Scientist: The target is the HalOD1 output domain-containing protein from Halostella: MNCLQSPNETADGDDLVVRIAERVAEADGVDPMALPPLAEVLDADLLERLLDSADTSVSVGFEYHGHTVVVCGEGEIQLK

The starting antibody Fv, with its heavy (HC) and light (LC) chains each numbered sequentially, is: VH: EVQLVQSGAEVKKPGASVKVSCKASGYDISGFFMYWVRQAPGQGLEWIGEILGSSGKTNFNEKFKSRATLTVDTSTSTAYLELSSLRSEDTAVYYCARDVDLDYWGQGTLVTVSS VL: DIQMTQSPSSLSASVGDRVTITCKASQNVDSYLAWFQQKPGKAPKGLIRSASTLQSGVPSRFSGSGSGTDFTLTISSLQPEDFATYYCQQDVNNVLTFGQGTKVEIK

The predicted pose of the binder on its target:
């Protein structure tokens, strides 16, 4: 999948985590607060790399609540 | 430095299977997709499938779905493509490539299928 | 499946020429279009992602344009190291397809 630039905002780790939960919750038709925290799904190294990806052009992929999530460089989120 | 180093050339008979390895170094394989692409002699590029290193989740070109198996061993940082029921048409150079942007490629593995 | 058709299949050009290669998708791919360069005996190398974004380290004489179904790769002043085969690639709906390739040869 060809990644695009972040839509319109500086991405930071806290904002990225919220946006991932919101995207997945929308896809599942649930409240984002009903989803497990990302820290329970990802190991520490992967979580750190996810947070770093908001500031770089490097992508990261993972499974979250039944979705394959790809976070592209600069914080673009795609569900595969 | 990111590197993808593939296993050596293979010669197979029709009906056999082949397993190609792709050893990654310079990054953590677990958070990246690994793509597999092949190129028959004198032909273009053909996508086979990809696997997510963290979950083992796969996606395949329907053409190969029944014959291809993708795996990742994160402890050895190695991805594998296994292709079964080989035919002469499967003669190609097989590449691994990292990430959704295909930003780093292995050197290629020639698989020759002949009687 | 989305078919990717490149034009021309091959071309001959001289150093310094402006070279234009086109890629047409059978369906809308938005801007999810990449360009690759491949030299004989080598793995492909990424040139352009997202239709127009140059990959790191790619010379500025390469540019990409287009959206939807019609895309163009342009080399503004062909250099000796640019004689290669070029492929477009799309990945909409998690299906990767490549164009058939365009071979750029020395005239």
């Amino acid at each position: 999948m060809n990644c695009l630039q972040s839509p319109n905002e500086t991405a930071d780790g806290d904002d990225l985590v919220v946006r991932i939960a919101e995207r997945v919750a929308e896809a599942d038709g649930v409240d984002p607060m009903a989803l497990p925290p990302l820290a329970e799904v990802l190991d520490a190294d992967l979580l750190e790399r996810l947070l770093d990806s908001a500031d770089t052009s490097v992508s990261v992929g993972f499974e979250y609540h039944g979705h394959t999530v790809v976070v592209c460089g600069e914080g673009e989120i795609q569900l595969k | 430095e990111v590197q993808l180093v593939q296993s050596g050339a293979e010669v197979k008979k029709p009906g056999a299977s082949v397993k190609v390895s792709c050893k990654a170094s310079g990054y953590d394989i677990s958070g990246f997709f690994m793509y597999w692409v092949r190129q028959a002699p004198g032909q273009g590029l053909e996508w086979i499938g990809e696997i997510l290193g963290s979950s083992g989740k796969t996606n395949f070109n329907e053409k190969f779905k029944s014959r291809a198996t993708l795996t990742v061993d994160t402890s050895t940082s190695t991805a594998y493509l296994e292709l079964s029921s080989l035919r002469s048409e499967d003669t190609a150079v097989y590449y691994c490539a990292r990430d959704v942007d295909l930003d780093y490629w292995g050197q290629g593995t020639l698989v020759t299928v002949s009687s | 499946d989305i078919q990717m058709t490149q034009s021309p299949s091959s071309l001959s050009a001289s150093v310094g020429d402006r070279v234009t290669i086109t890629c047409k998708a059978s369906q809308n791919v938005d801007s999810y279009l990449a360009w690759f360069q491949q030299k004989p005996g080598k793995a492909p190398k990424g040139l352009i992602r997202s239709a127009s974004t140059l990959q790191s380290g790619v010379p500025s004489r390469f540019s990409g344009s287009g959206s939807g179904t019609d895309f163009t790769l342009t080399i503004s002043s062909l250099q000796p190291e640019d004689f290669a085969t070029y492929y477009c690639q799309q990945d909409v709906n998690n299906v990767l397809t490549f164009g058939q390739g365009t071979k750029v040869e020395i005239k």

Colleague: Every structure and outcome here is a computed prediction, not a laboratory measurement.

Scientist: Would HC E50M, in CDR-H2, make the binder better?

Colleague: Probably not; predicted binding is worse. HC E50 forms a salt bridge with target K80, and with methionine there is no reliable bound pose. An uncharged side chain cannot pair with lysine that way, which likely explains the loss.

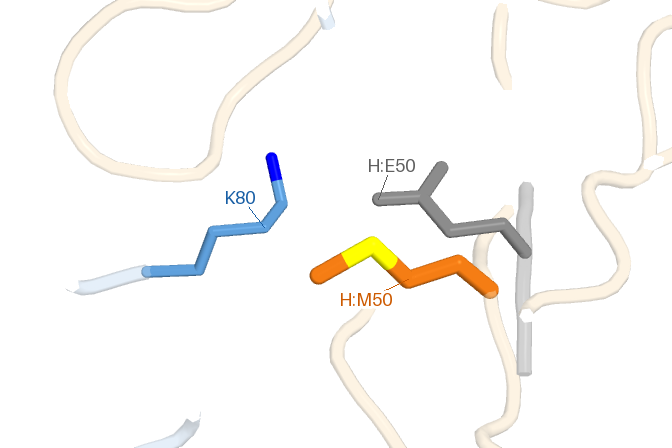
HC E50M beside target K80, with the old side chain gray, the new one orange and the target blue. Dashes in these pictures mark polar contacts in a single prediction; the text counts only contacts that most of the models share.

Scientist: Is binding gained or reduced with HC D99Q, HC D101L and LC Y32H together?

Colleague: Reduced, in the prediction. The CDR-H3 aspartates originally hydrogen-bond to the target, HC D99 to S59 and HC D101 to the C3 backbone, while LC Y32 rests against N2 and L4. The variant has no dependable placement, and I can't single out a culprit.

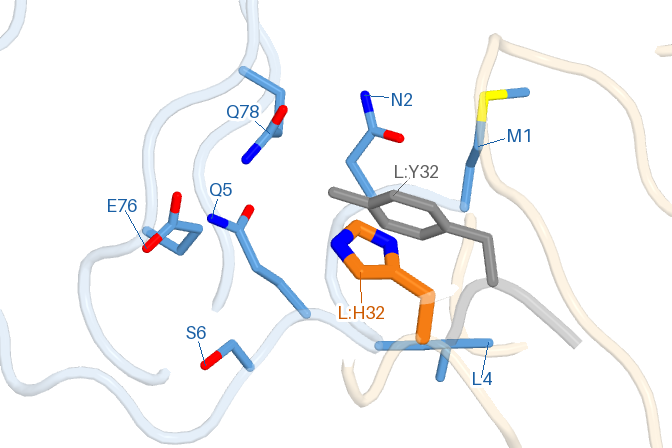
LC Y32H near target M1, N2, L4 and E76.

Scientist: I need a binder at least as good as the incumbent. Does HC G31F with HC F33W and LC D91Y clear that bar?

Colleague: No, it is predicted to fall short. HC G31 makes a backbone hydrogen bond with target G61, HC F33 lies against T68, V70 and K80, and LC D91 hydrogen-bonds to M1 and N2. With larger aromatics at these sites, the pose is uncertain. Crowding or lost polar bonds could be responsible.

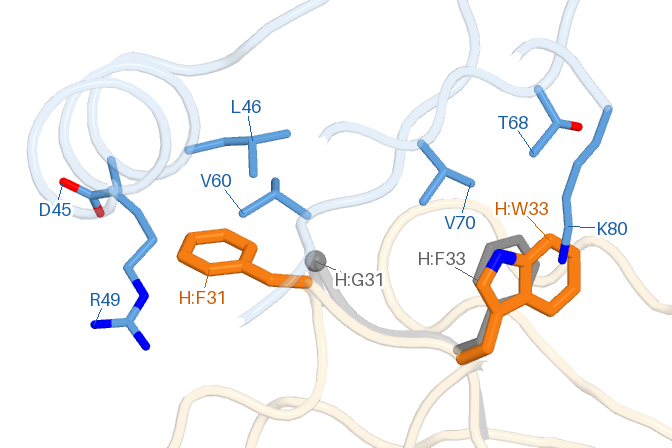
HC G31F and HC F33W near target L46, V60, T68, V70 and K80.

Scientist: Label HC G31W with HC D103N and LC S50G as gain, loss or neutral.

Colleague: A large predicted gain, making this the incumbent. In CDR-H1, HC W31 keeps the backbone bond to target G61 and adds contacts with L42, L46, L50 and F62, a hydrophobic patch suited to a broad ring. LC position 50 trades its contacts with target C3 and L4 for a backbone bond to N2. HC position 103 has no lasting contact before or after. Tryptophan is the tempting explanation, but it isn't tested alone.

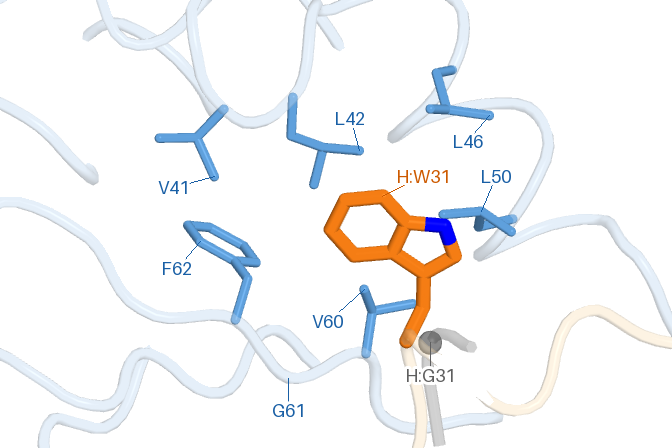
HC G31W among target L42, L46, L50, G61 and F62.

Scientist: Would LC L33N, in CDR-L1, outcompete the incumbent?

Colleague: Yes, plausibly; modelled binding improves, so we keep it. Both side chains only graze target N2, and HC D99 actually loses its hydrogen bonds to target S59. The contacts don't explain this gain.

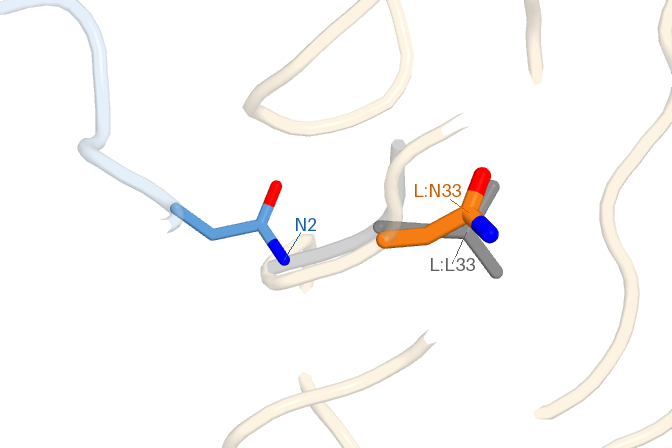
LC L33N beside target N2.

Scientist: Should HC V100K with LC N94W be avoided?

Colleague: Yes, predicted binding drops. HC V100, in CDR-H3, only brushes target M1, whereas lysine hydrogen-bonds to M1, N2 and Q78. In CDR-L3, tryptophan spreads over target M1, V70, Q78 and K80 but gives up the asparagine's bond to K80. HC F33 and HC K57 also leave target T68. The new contacts may not repay those losses or the cost of tucking a charge into the interface.

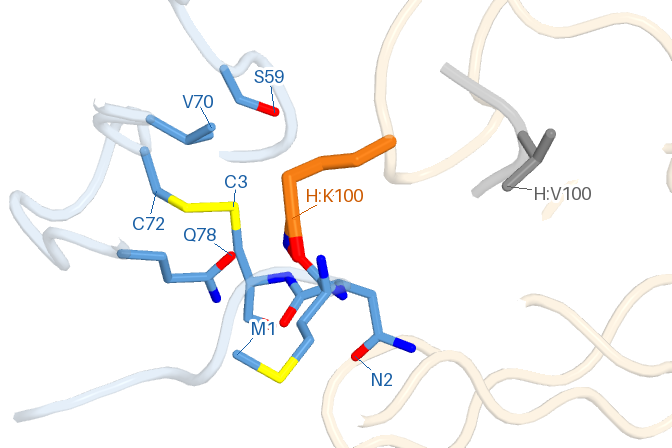
HC V100K near target M1, N2, S59, V70 and Q78, with the old binder laid onto the new pose.

Scientist: Would HC L102H with LC A34H improve the binder?

Colleague: Probably not; it is modelled as much worse. In CDR-H3, histidine replaces leucine's packing against target S57 with a bond to its backbone. LC position 34 goes from skimming target N2 to skimming C3, and LC G50 loses its bond to N2. The polar rings may fit poorly here, though the contacts hardly account for so large a drop.

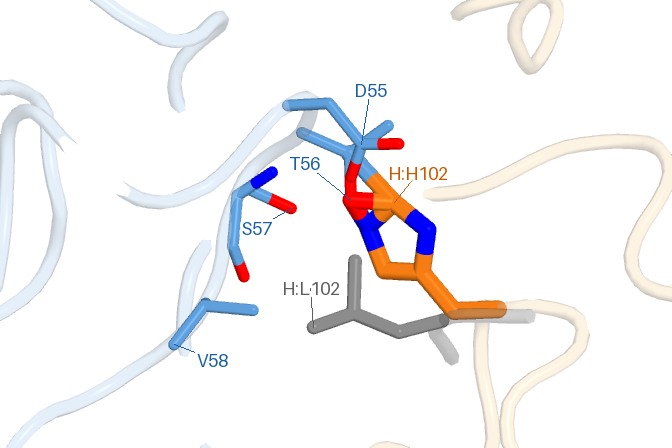
HC L102H beside target D55, T56, S57 and V58.

Scientist: Is binding gained or reduced with HC D99Y, LC D91Y and LC N94D?

Colleague: Sharply reduced, by prediction, with no trustworthy pose. In the incumbent, HC D99 sits lightly against target M1 and S57 to S59, while in CDR-L3, LC D91 bonds to N2 and LC N94 to K80. Aspartate could in principle suit that lysine, but the tyrosines may be too bulky. Their effects can't be separated.

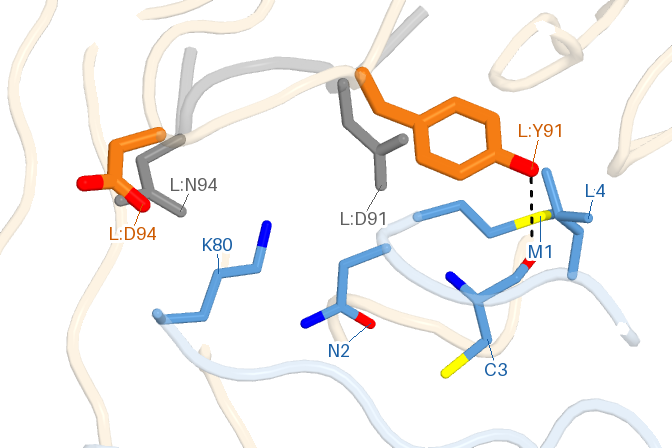
LC D91Y and LC N94D near target M1, N2 and K80.

Scientist: Does LC Y32Q at least match the incumbent?

Colleague: No, its expected binding falls short. This CDR-L1 tyrosine lies against target N2, L4 and E76 and hydrogen-bonds with N2 and E76. Glutamine keeps only L4, and LC G50 also lets go of N2. Tyrosine's broad face and polar tip seem better suited to this mixed surface.

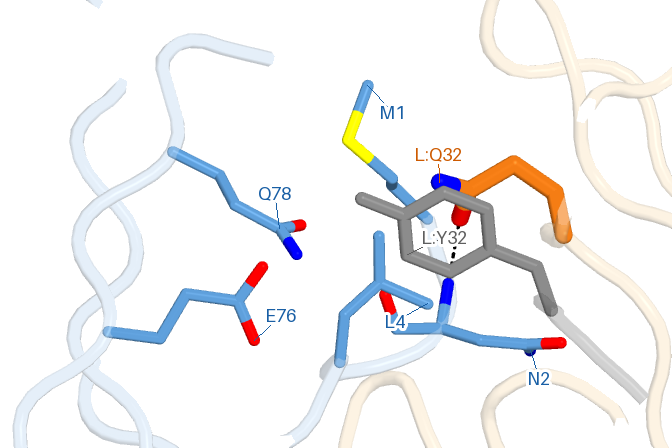
LC Y32Q near target N2, L4 and E76.

Scientist: Gain, loss or neutral for HC F32H with LC N33Q?

Colleague: A predicted gain, and the new incumbent. HC F32 packs against target L50, V58, S59 and V60; histidine instead hydrogen-bonds to the S59 backbone. LC Q33 makes a backbone bond with target N2, which the asparagine only grazed, although LC G50 loses its own. HC D99 regains a bond to target S59, and HC Y35 adds one to K80. Better polar pairing may outweigh the lost packing, but neither change can claim the credit alone.

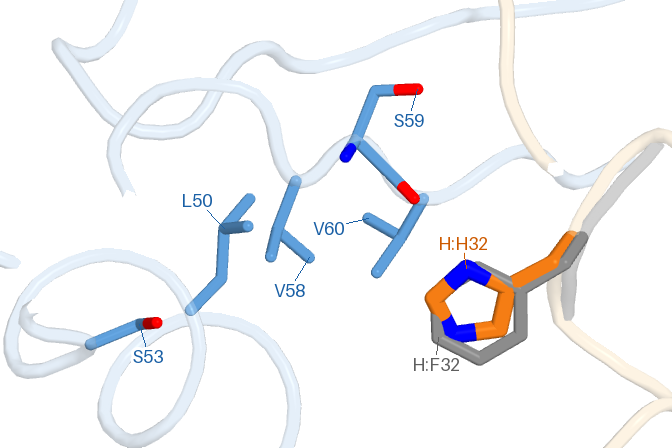
HC F32H beside target L50, V58, S59 and V60.

Scientist: Would HC R98W with HC N103L and LC T53S outcompete the incumbent?

Colleague: No, it is predicted to lose badly. By now HC N103, in CDR-H3, hydrogen-bonds to the side chain and backbone of target S57, which leucine's side chain cannot do. HC W98 presses on target V58, which arginine merely brushed, while LC position 53 stays marginal at target Q5. HC W31 also loses target L42, and HC Y35 its bond to K80. The added hydrophobic contact seems poor compensation.

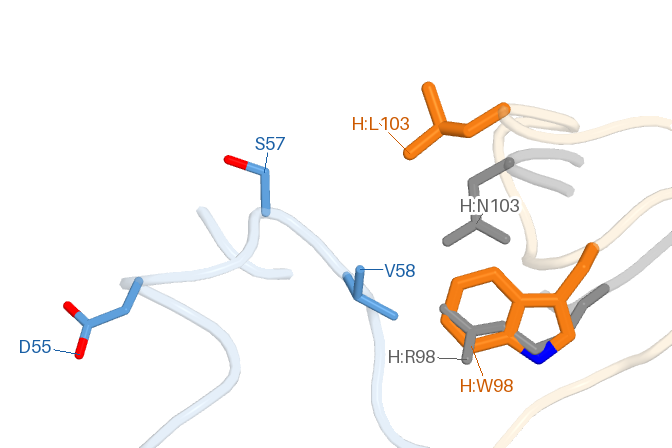
HC N103L and HC R98W near target D55, S57 and V58.

Scientist: Should HC V100I with HC D101E be avoided?

Colleague: Yes, computed binding drops steeply. HC position 100 keeps target M1 but trades V70 for C3. HC position 101 leaves target N2 and the C3 backbone for S57 and S59, and HC D99 loses its hold on S59. Each side chain grows by just one carbon, so CDR-H3 appears to need a precise fit.

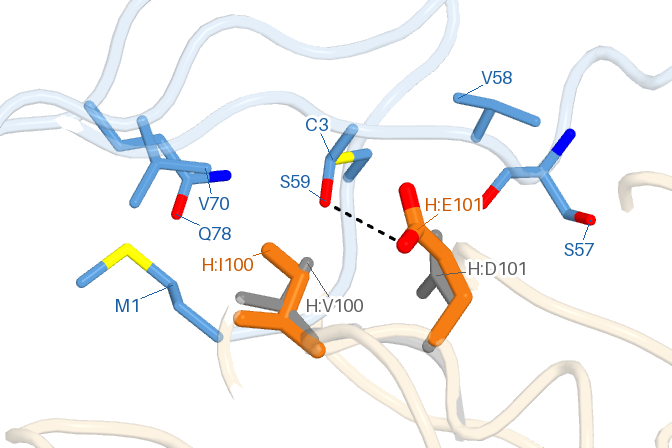
HC V100I and HC D101E among target M1, C3, S57, S59 and V70.

Scientist: Would LC Y32H, LC G50L and LC D91Y together make the binder better?

Colleague: Probably not; predicted binding is far worse, and the pose is unresolved. All three face the target's N-terminus in the incumbent: LC Y32 covers M1, N2 and L4, LC G50 skirts N2 to L4, and LC D91 bonds to N2. Every variant carrying LC D91Y has lacked a reliable pose, which makes it suspect, though it never appears alone.

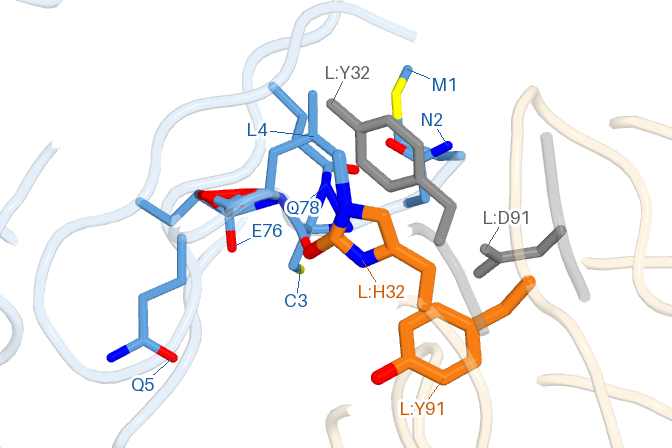
LC Y32H and LC D91Y near target M1, N2, C3 and L4.

Scientist: Is binding gained or reduced with HC D101W?

Colleague: Reduced, according to the prediction. Tryptophan still touches target N2 but loses the aspartate's packing and backbone bond at C3, and HC V100 leaves target V70. Since the leucine and glutamate variants also fare poorly, albeit alongside other changes, I infer that a short hydrogen-bond acceptor fits best.

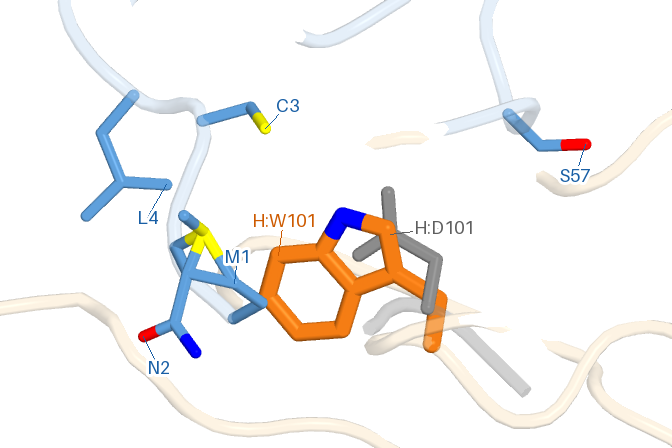
HC D101W beside target N2, C3 and S57.

Scientist: Does HC D99S hold up against the incumbent?

Colleague: No, it is expected to fall far short. The aspartate sits against target S59 and bonds to its backbone; the serine variant makes a backbone bond with M1 instead. HC F33 loses target V70, and HC Y35 its bond to K80. Aspartate may help position CDR-H3 as a whole, since the incumbent once improved even while losing its S59 bonds.

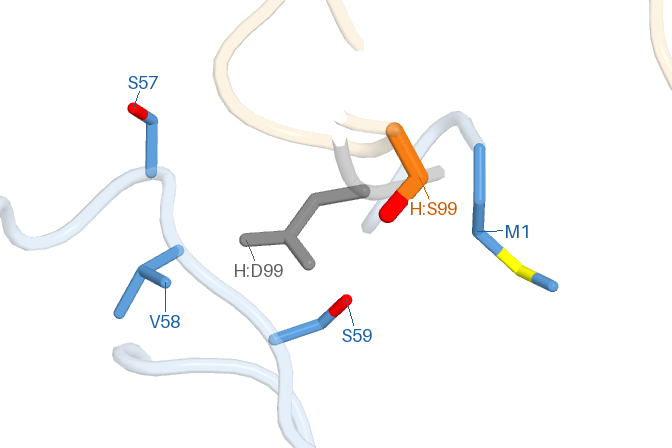
HC D99S near target M1, S57, V58 and S59.

Scientist: Which design comes out best overall?

Colleague: The one carrying HC G31W, HC F32H, HC D103N, LC L33Q and LC S50G. It has a confidently modelled interface and far better predicted binding than the start: VH: EVQLVQSGAEVKKPGASVKVSCKASGYDISWHFMYWVRQAPGQGLEWIGEILGSSGKTNFNEKFKSRATLTVDTSTSTAYLELSSLRSEDTAVYYCARDVDLNYWGQGTLVTVSS VL: DIQMTQSPSSLSASVGDRVTITCKASQNVDSYQAWFQQKPGKAPKGLIRGASTLQSGVPSRFSGSGSGTDFTLTISSLQPEDFATYYCQQDVNNVLTFGQGTKVEIK

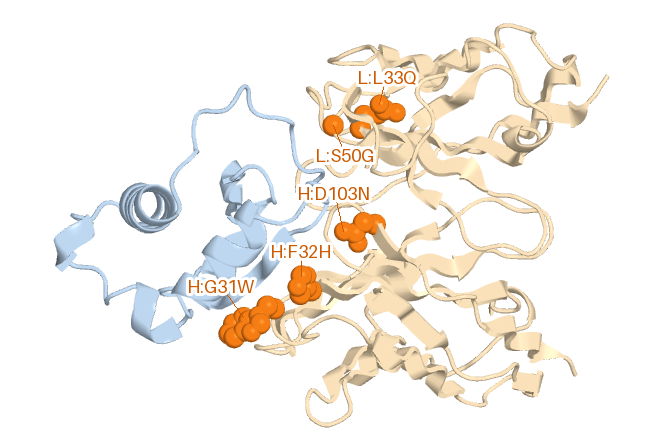
The final complex, with the target pale blue, the binder pale orange and side chains that differ from the start as orange spheres.

Scientist: So what does this target want from a binder?

Colleague: The predictions favor a large aromatic at HC 31 against target L42, L46 and F62, with HC F33 over T68 and V70 and a compact valine at HC 100 between M1 and V70. Around that packing they favor polar partners: HC H32 and HC D99 for the target's S59 backbone, HC N103 for S57, and acidic HC E50, helped by HC Y35 and LC N94, for K80. The target's N-terminus is held by the short acids HC D101 and LC D91, the LC Y32 ring and a backbone bond from LC Q33.

The clearest things to avoid, each tested alone, are removing the charge at HC 50, shrinking HC D99, putting a bulky ring at HC 101 and swapping LC Y32 for glutamine. The combined changes also argue against adding bulk in CDR-H3 or at LC 91, even where it brings new contacts.